# Editing a nanobody against Alba

The target is the DNA/RNA-binding protein Alba from a Thermoplasmata archaeon.

Target sequence: MTPRGGDDRPEIAYRETPTGHPIVFIGQKPTMTYVFQLVAQLHSGAGAVIVKARGNAIGKAVDVVEVVRRRLLQGQVTIGPISIDTERLTNRDGRDANVSSITISVARTASEPAPPAPPK

Starting nanobody, numbered sequentially rather than by an antibody scheme: QVQLVESGGGPVEAGGSLRLSCAASGRITDDYAFAWFRQAPGKEREFLSVLILKYDIASIADSVKGRFTMSRDPAKITVYLQMNGLKPEDTAVYYCAALDLDSDEDSDDPDDDLDWGQGTQVTVSS

The two are predicted to dock like this:
Amino acid sequence: MTPRGGDDRPEIAYRETPTGHPIVFIGQKPTMTYVFQLVAQLHSGAGAVIVKARGNAIGKAVDVVEVVRRRLLQGQVTIGPISIDTERLTNRDGRDANVSSITISVARTASEPAPPAPPK
Amino acid sequence: QVQLVESGGGPVEAGGSLRLSCAASGRITDDYAFAWFRQAPGKEREFLSVLILKYDIASIADSVKGRFTMSRDPAKITVYLQMNGLKPEDTAVYYCAALDLDSDEDSDDPDDDLDWGQGTQVTVSS
Repeated sequence: MTPRGGDDRPEIAYRETPTGHPIVFIGQKPTMTYVFQLVAQLHSGAGAVIVKARGNAIGKAVDVVEVVRRRLLQGQVTIGPISIDTERLTNRDGRDANVSSITISVARTASEPAPPAPPK
Repeated sequence: QVQLVESGGGPVEAGGSLRLSCAASGRITDDYAFAWFRQAPGKEREFLSVLILKYDIASIADSVKGRFTMSRDPAKITVYLQMNGLKPEDTAVYYCAALDLDSDEDSDDPDDDLDWGQGTQVTVSS
């Protein structure tokens, strides 16, 4: 579903998944750009934020999520699920490229979640 | 690039309050984020808060939640850190940092992505 970017230079932009969770796409911008963007999305009340990356950006995606979990929002986020895949992208020129990808779900950990539903 | 000047630090007794200011100058767009960090002697620099201008969204670290609040002056490029209920453990140099979220520069050390102020000392006496 997600189209391939032309030069792999996506802006600091995101879009929601079909389930309504925002997506942070990791590209060539500084690691802290994505760290701050992830923090902002988690603060805005999203239940979870999806971090996606392809190819050489996969390592940065892991770094971004770990910086947020360990240094900025310590104890406030839970990581998972995580999936990896291969995306086949075909240019208008007809050339195929197989690109590895990662998808990391990051959710806020509720401090005091509401109790379960009351007795039946 | 931007220039940042922190002010408002100083000595304060435990339980007291301070408001730190960070005045920014230079080419600042809505794509900027501002953050507060602190560094106590012999410790690593600690994240406190971030405010992203275009979303007007602030986040605050658990270690200071309920005591520290970040805000901005919408008429000026100035961000604030309100610090209440100060403890001796809050003694540190407090730094303002800024990042153009649309920058193409990337560093091996994330701290090098940021523009930093020179810091302001906060000293909380018991």

All structures and binding effects here come from computation, not measurement.

## D113I

Binder D113, in CDR3, rests against target P30 and M32 and hydrogen-bonds to the backbone of T31 and M32. D113I weakens predicted binding, so the starting design remains the parent sequence, the best so far and the basis for the next edit.

Isoleucine keeps only the P30 contact, and binder D106 loses its salt bridge to target K60. The likely cost is a side chain that cannot accept hydrogen bonds.

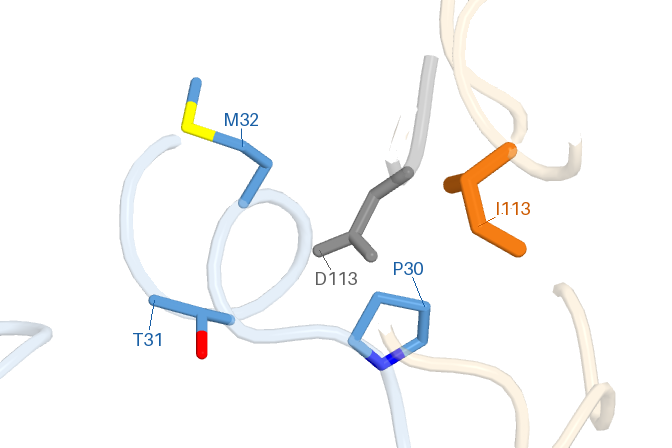
D113I beside target P30, T31 and M32, with the old side chain gray, the new one orange and target residues blue. In every panel, a dashed line is a polar contact in that particular model; the text follows the consensus of the predictions, so the two can differ.

## S103P + D106S

In CDR3, S103 touches target P30, while D106 contacts target K29 and P30, hydrogen-bonds to the T31 backbone and pairs with K60. When both edits are introduced, predicted binding is weakened, and the parent sequence stays.

The variant cannot be placed reliably on Alba. Either a constrained loop or the lost charge could be responsible.

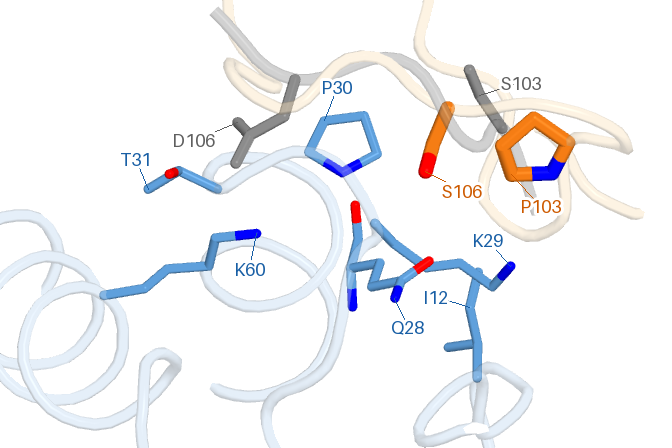
S103P + D106S laid onto the parent's pose, near target K29, P30, T31 and K60.

## Y55N

Binder Y55, in CDR2, has no consistent contact with Alba. The prediction for Y55N is improved binding, and the edit enters the parent sequence.

Asparagine makes no lasting contact either, so the contacts do not explain the gain.

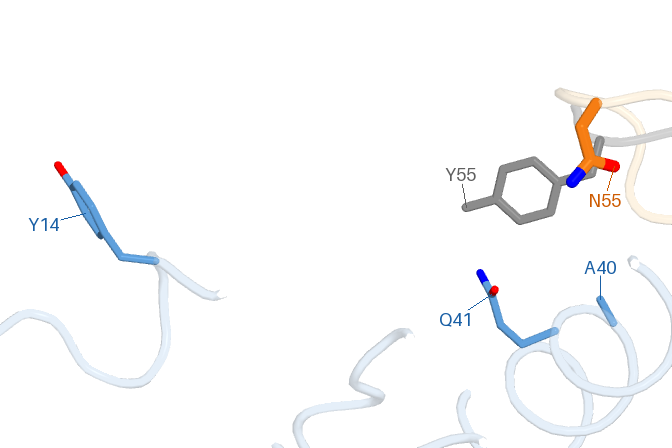
Y55N with target Y14, A40 and Q41.

## S103P

This trial changes only S103, the CDR3 serine lying against target P30. The variant's modelled grip loosens sharply, and the edit is dropped.

The binder shifts, leaving proline just grazing target K29. Binder I57 gains contact with target H43, but binder L101 loses its hold on target T33, and binder D62 its salt bridge to target R108. Proline probably forces an unsuitable bend on CDR3.

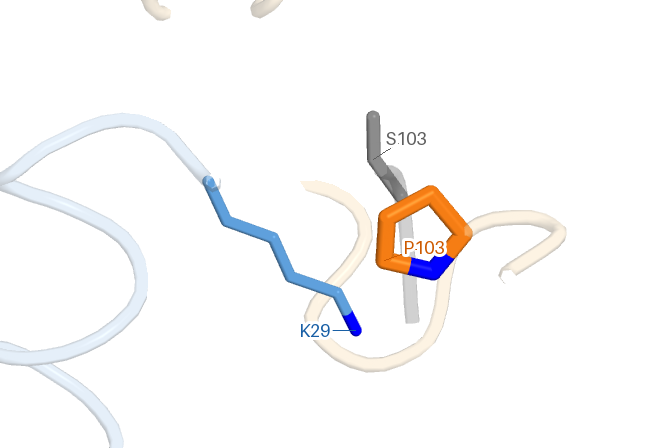
S103P near target K29, with the old binder laid onto the new pose.

## I52F

Binder I52, in CDR2, only brushes F36 and A40 on a target helix. As modelled, I52F appears to enhance binding, and it is carried forward.

Phenylalanine sits against both residues. Binder L99 also gains target P30, although binder A33 and L101 lose F36. The larger ring plausibly covers a nonpolar patch that isoleucine could hardly reach.

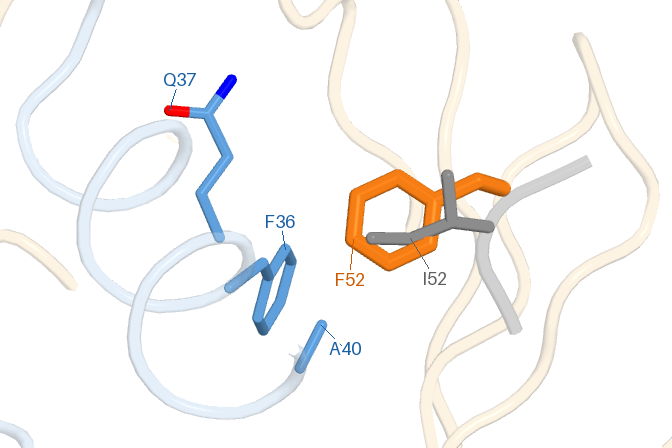
I52F with target F36, Q37 and A40.

## E105S + D113E

In CDR3, E105 skims target P30, while D113 touches target P30 and M32 and bonds to the backbone of T31 and M32. Together the edits strengthen predicted binding, and both join the parent sequence.

S105 settles against P30. E113 keeps both hydrogen bonds and lies against P30 and T31. Binder S103 and D106 give up P30, and D106 also loses its bond to T31. A small serine may let the loop approach differently, but this trial alone cannot credit either edit.

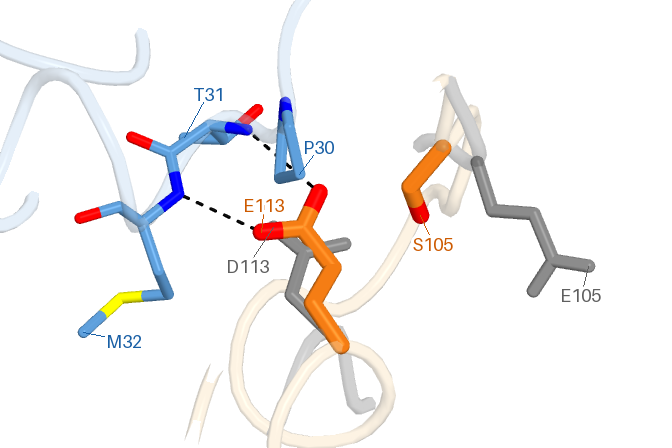
E105S + D113E with target P30, T31 and M32.

## L99I

Binder L99, in CDR3, contacts target P30, M32, T33 and F36. When L99I is introduced, computed binding is essentially unchanged, and leucine stays.

Isoleucine keeps all but T33, and binder E113 picks up M32. This largely nonpolar site seems to accept either branching pattern.

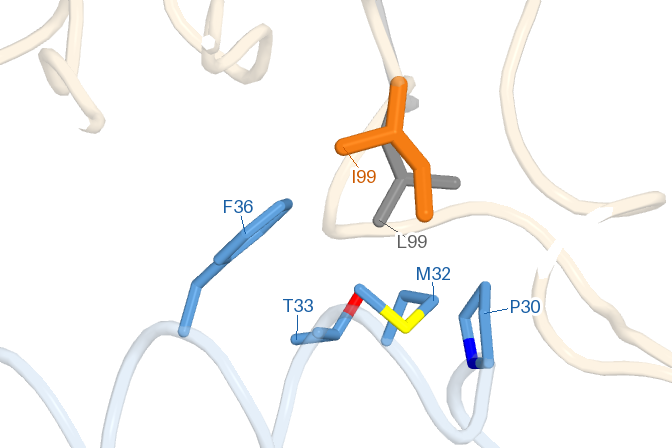
L99I among target P30, M32, T33 and F36.

## E113D

Binder E113 touches target P30 and T31 and bonds to the backbone of T31 and M32. Restoring aspartate gives about the same predicted binding, so the parent sequence keeps glutamate.

Aspartate makes both hydrogen bonds and leans on P30 and M32. The carboxylate seems to matter more than side-chain length, which suggests that E105S supplied most of the earlier joint gain.

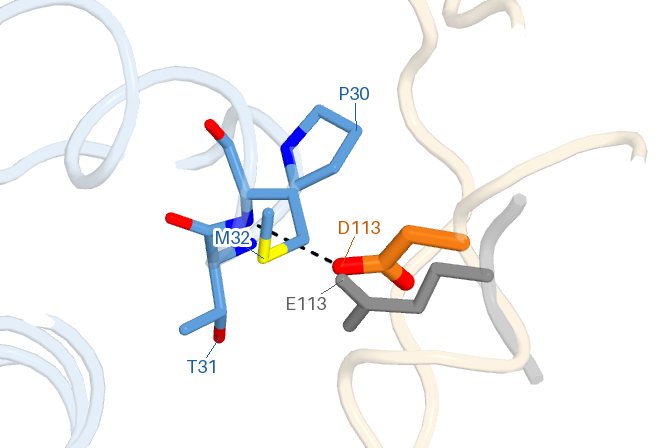
E113D with target P30, T31 and M32.

## L101K

Binder L101, in CDR3, lies against target T33 and hydrogen-bonds to it through its own backbone. The predicted grip of the L101K variant loosens greatly, and the edit is discarded.

No dependable binding position emerges. Lysine's positive charge may be unwelcome on a surface that includes target K29, though there are no contacts to confirm this.

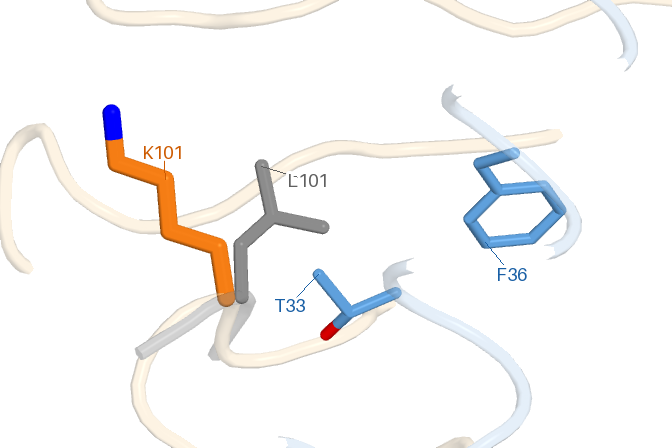
L101K laid onto the parent's pose, near target T33 and F36.

## L101F

The same leucine, resting on target T33 and bonded to it, becomes phenylalanine. In the model this appears to impair binding, and leucine is retained.

The ring still touches T33, but the backbone hydrogen bond is gone. Binder S59 also trades target H43 for A40. The added bulk may push the binder's backbone out of bonding position.

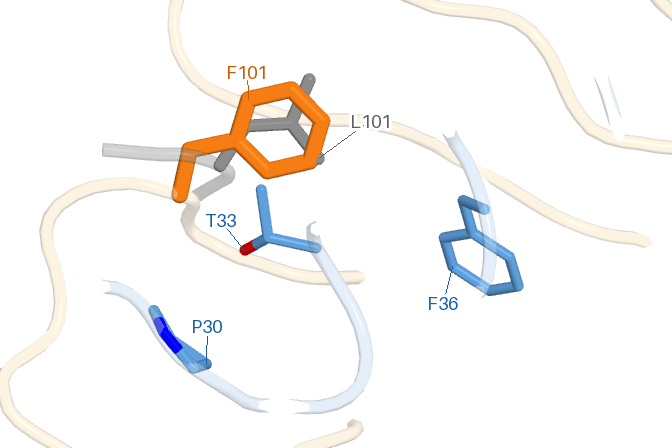
L101F with target P30, T33 and F36.

## L114K

Binder L114, in CDR3, nestles against target M32 and F36. L114K weakens predicted binding severely and is not kept.

The variant's placement on Alba is uncertain. Burying a charge against methionine and phenylalanine is costly, which is the likely explanation.

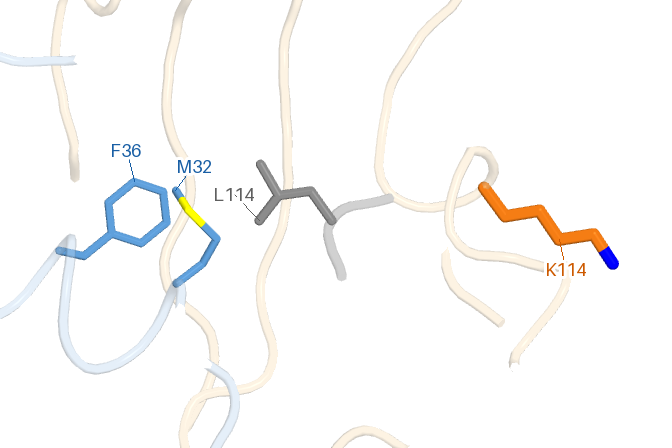
L114K laid onto the parent's pose, near target M32 and F36.

## E113T

Binder E113 contacts target P30 and T31 and holds the backbone of T31 and M32. When E113T is introduced, computed binding is greatly weakened, so glutamate stays.

Threonine makes neither hydrogen bond and scarcely reaches P30 and M32, while binder L99 loses target P30 and T33. Like isoleucine, threonine branches close to the backbone and lacks a carboxylate. Its hydroxyl is apparently no substitute.

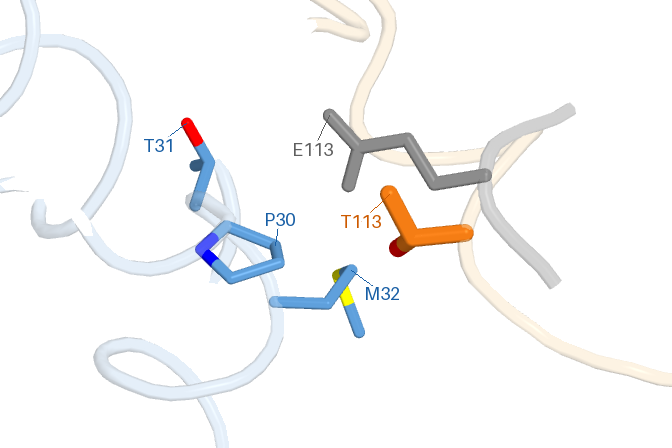
E113T with target P30, T31 and M32.

## V50A

Binder V50, in CDR2, presses against target F36. The prediction for V50A is heavily impaired binding, and valine remains.

Alanine makes only marginal contact with the ring. Removing two methyl groups probably leaves a gap in the hydrophobic cluster around F36.

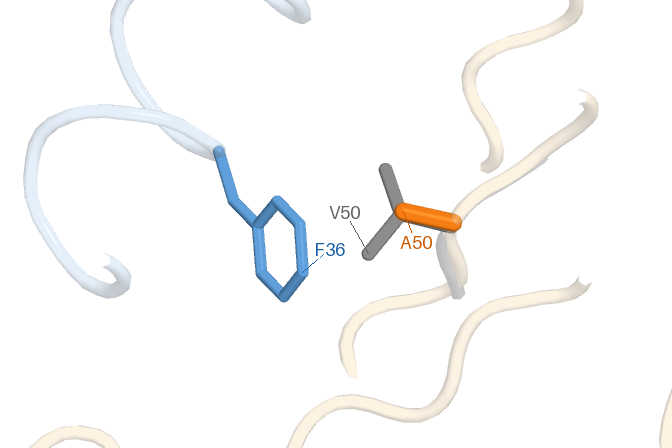
V50A beside target F36.

## L101Q

Binder L101, with its side-chain contact and backbone bond to target T33, becomes glutamine. The modelled grip neither tightens nor loosens appreciably, and the parent sequence is unchanged.

Glutamine preserves both interactions. Taken with lysine and phenylalanine, this suggests that the position need not be hydrophobic, but suits an uncharged, moderately sized residue that leaves the backbone bond intact.

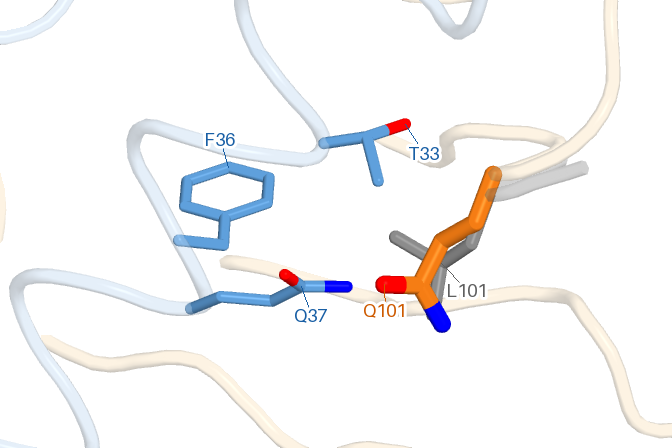
L101Q with target T33, F36 and Q37.

## S105P

Binder S105, in CDR3, sits against target P30. As modelled, S105P appears to impair binding severely, and serine is kept.

The prediction offers no trustworthy arrangement of the complex. As at position 103, proline restricts the backbone and removes an amide hydrogen, which may keep the loop from taking its binding shape.

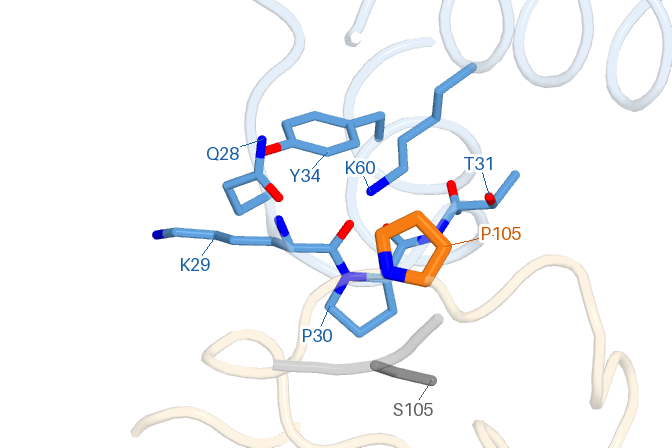
S105P laid onto the parent's pose, near target K29, P30 and T31.

## P110I + D111E

In CDR3, P110 touches target T31 and M32, and D111 forms a salt bridge with target R71. The two edits leave predicted binding about as it is, and neither is adopted.

Isoleucine keeps both contacts and adds target V67, while glutamate maintains the salt bridge. The preserved interactions probably explain the tolerance, and the extra contact brings no evident net benefit.

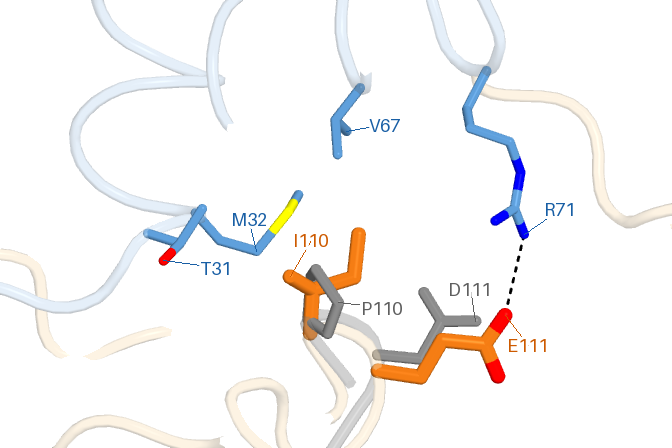
P110I + D111E with target T31, M32, V67 and R71, the old binder laid onto the new pose.

## I52F + Y55N + E105S + D113E

The best design overall carries these edits. It is predicted to bind far better than the start, and its interface is modelled with confidence.

Final sequence: QVQLVESGGGPVEAGGSLRLSCAASGRITDDYAFAWFRQAPGKEREFLSVLFLKNDIASIADSVKGRFTMSRDPAKITVYLQMNGLKPEDTAVYYCAALDLDSDSDSDDPDDELDWGQGTQVTVSS

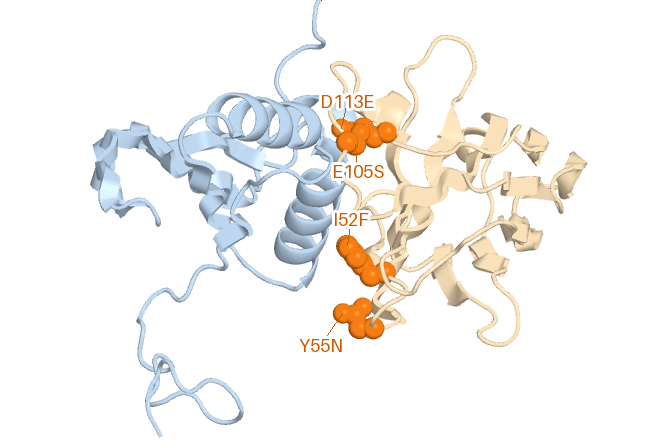
The whole final complex, with the target pale blue, the binder pale orange and side chains that differ from the start as orange spheres.

## What Alba wants from a binder

The predictions favor close hydrophobic cover over target M32, F36 and A40, supplied by binder V50, F52, L99 and L114. An aromatic ring suits position 52, and either leucine or isoleucine serves at 99.

They also favor hydrogen bonds near the start of that target helix. Binder position 113 needs aspartate or glutamate to engage the backbone of T31 and M32, while leucine or glutamine at 101 preserves the bond to T33. Serine at binder 105 fits against target P30, and asparagine at 55 is preferred for no visible reason. Binder D62, D102 and D111 pair with target R108, K29 and R71 respectively, though no trial tests removing these charges.

On these predictions, avoid proline at binder 103 or 105, lysine at 101 or 114, phenylalanine at 101, isoleucine or threonine at 113, and shrinking V50 to alanine.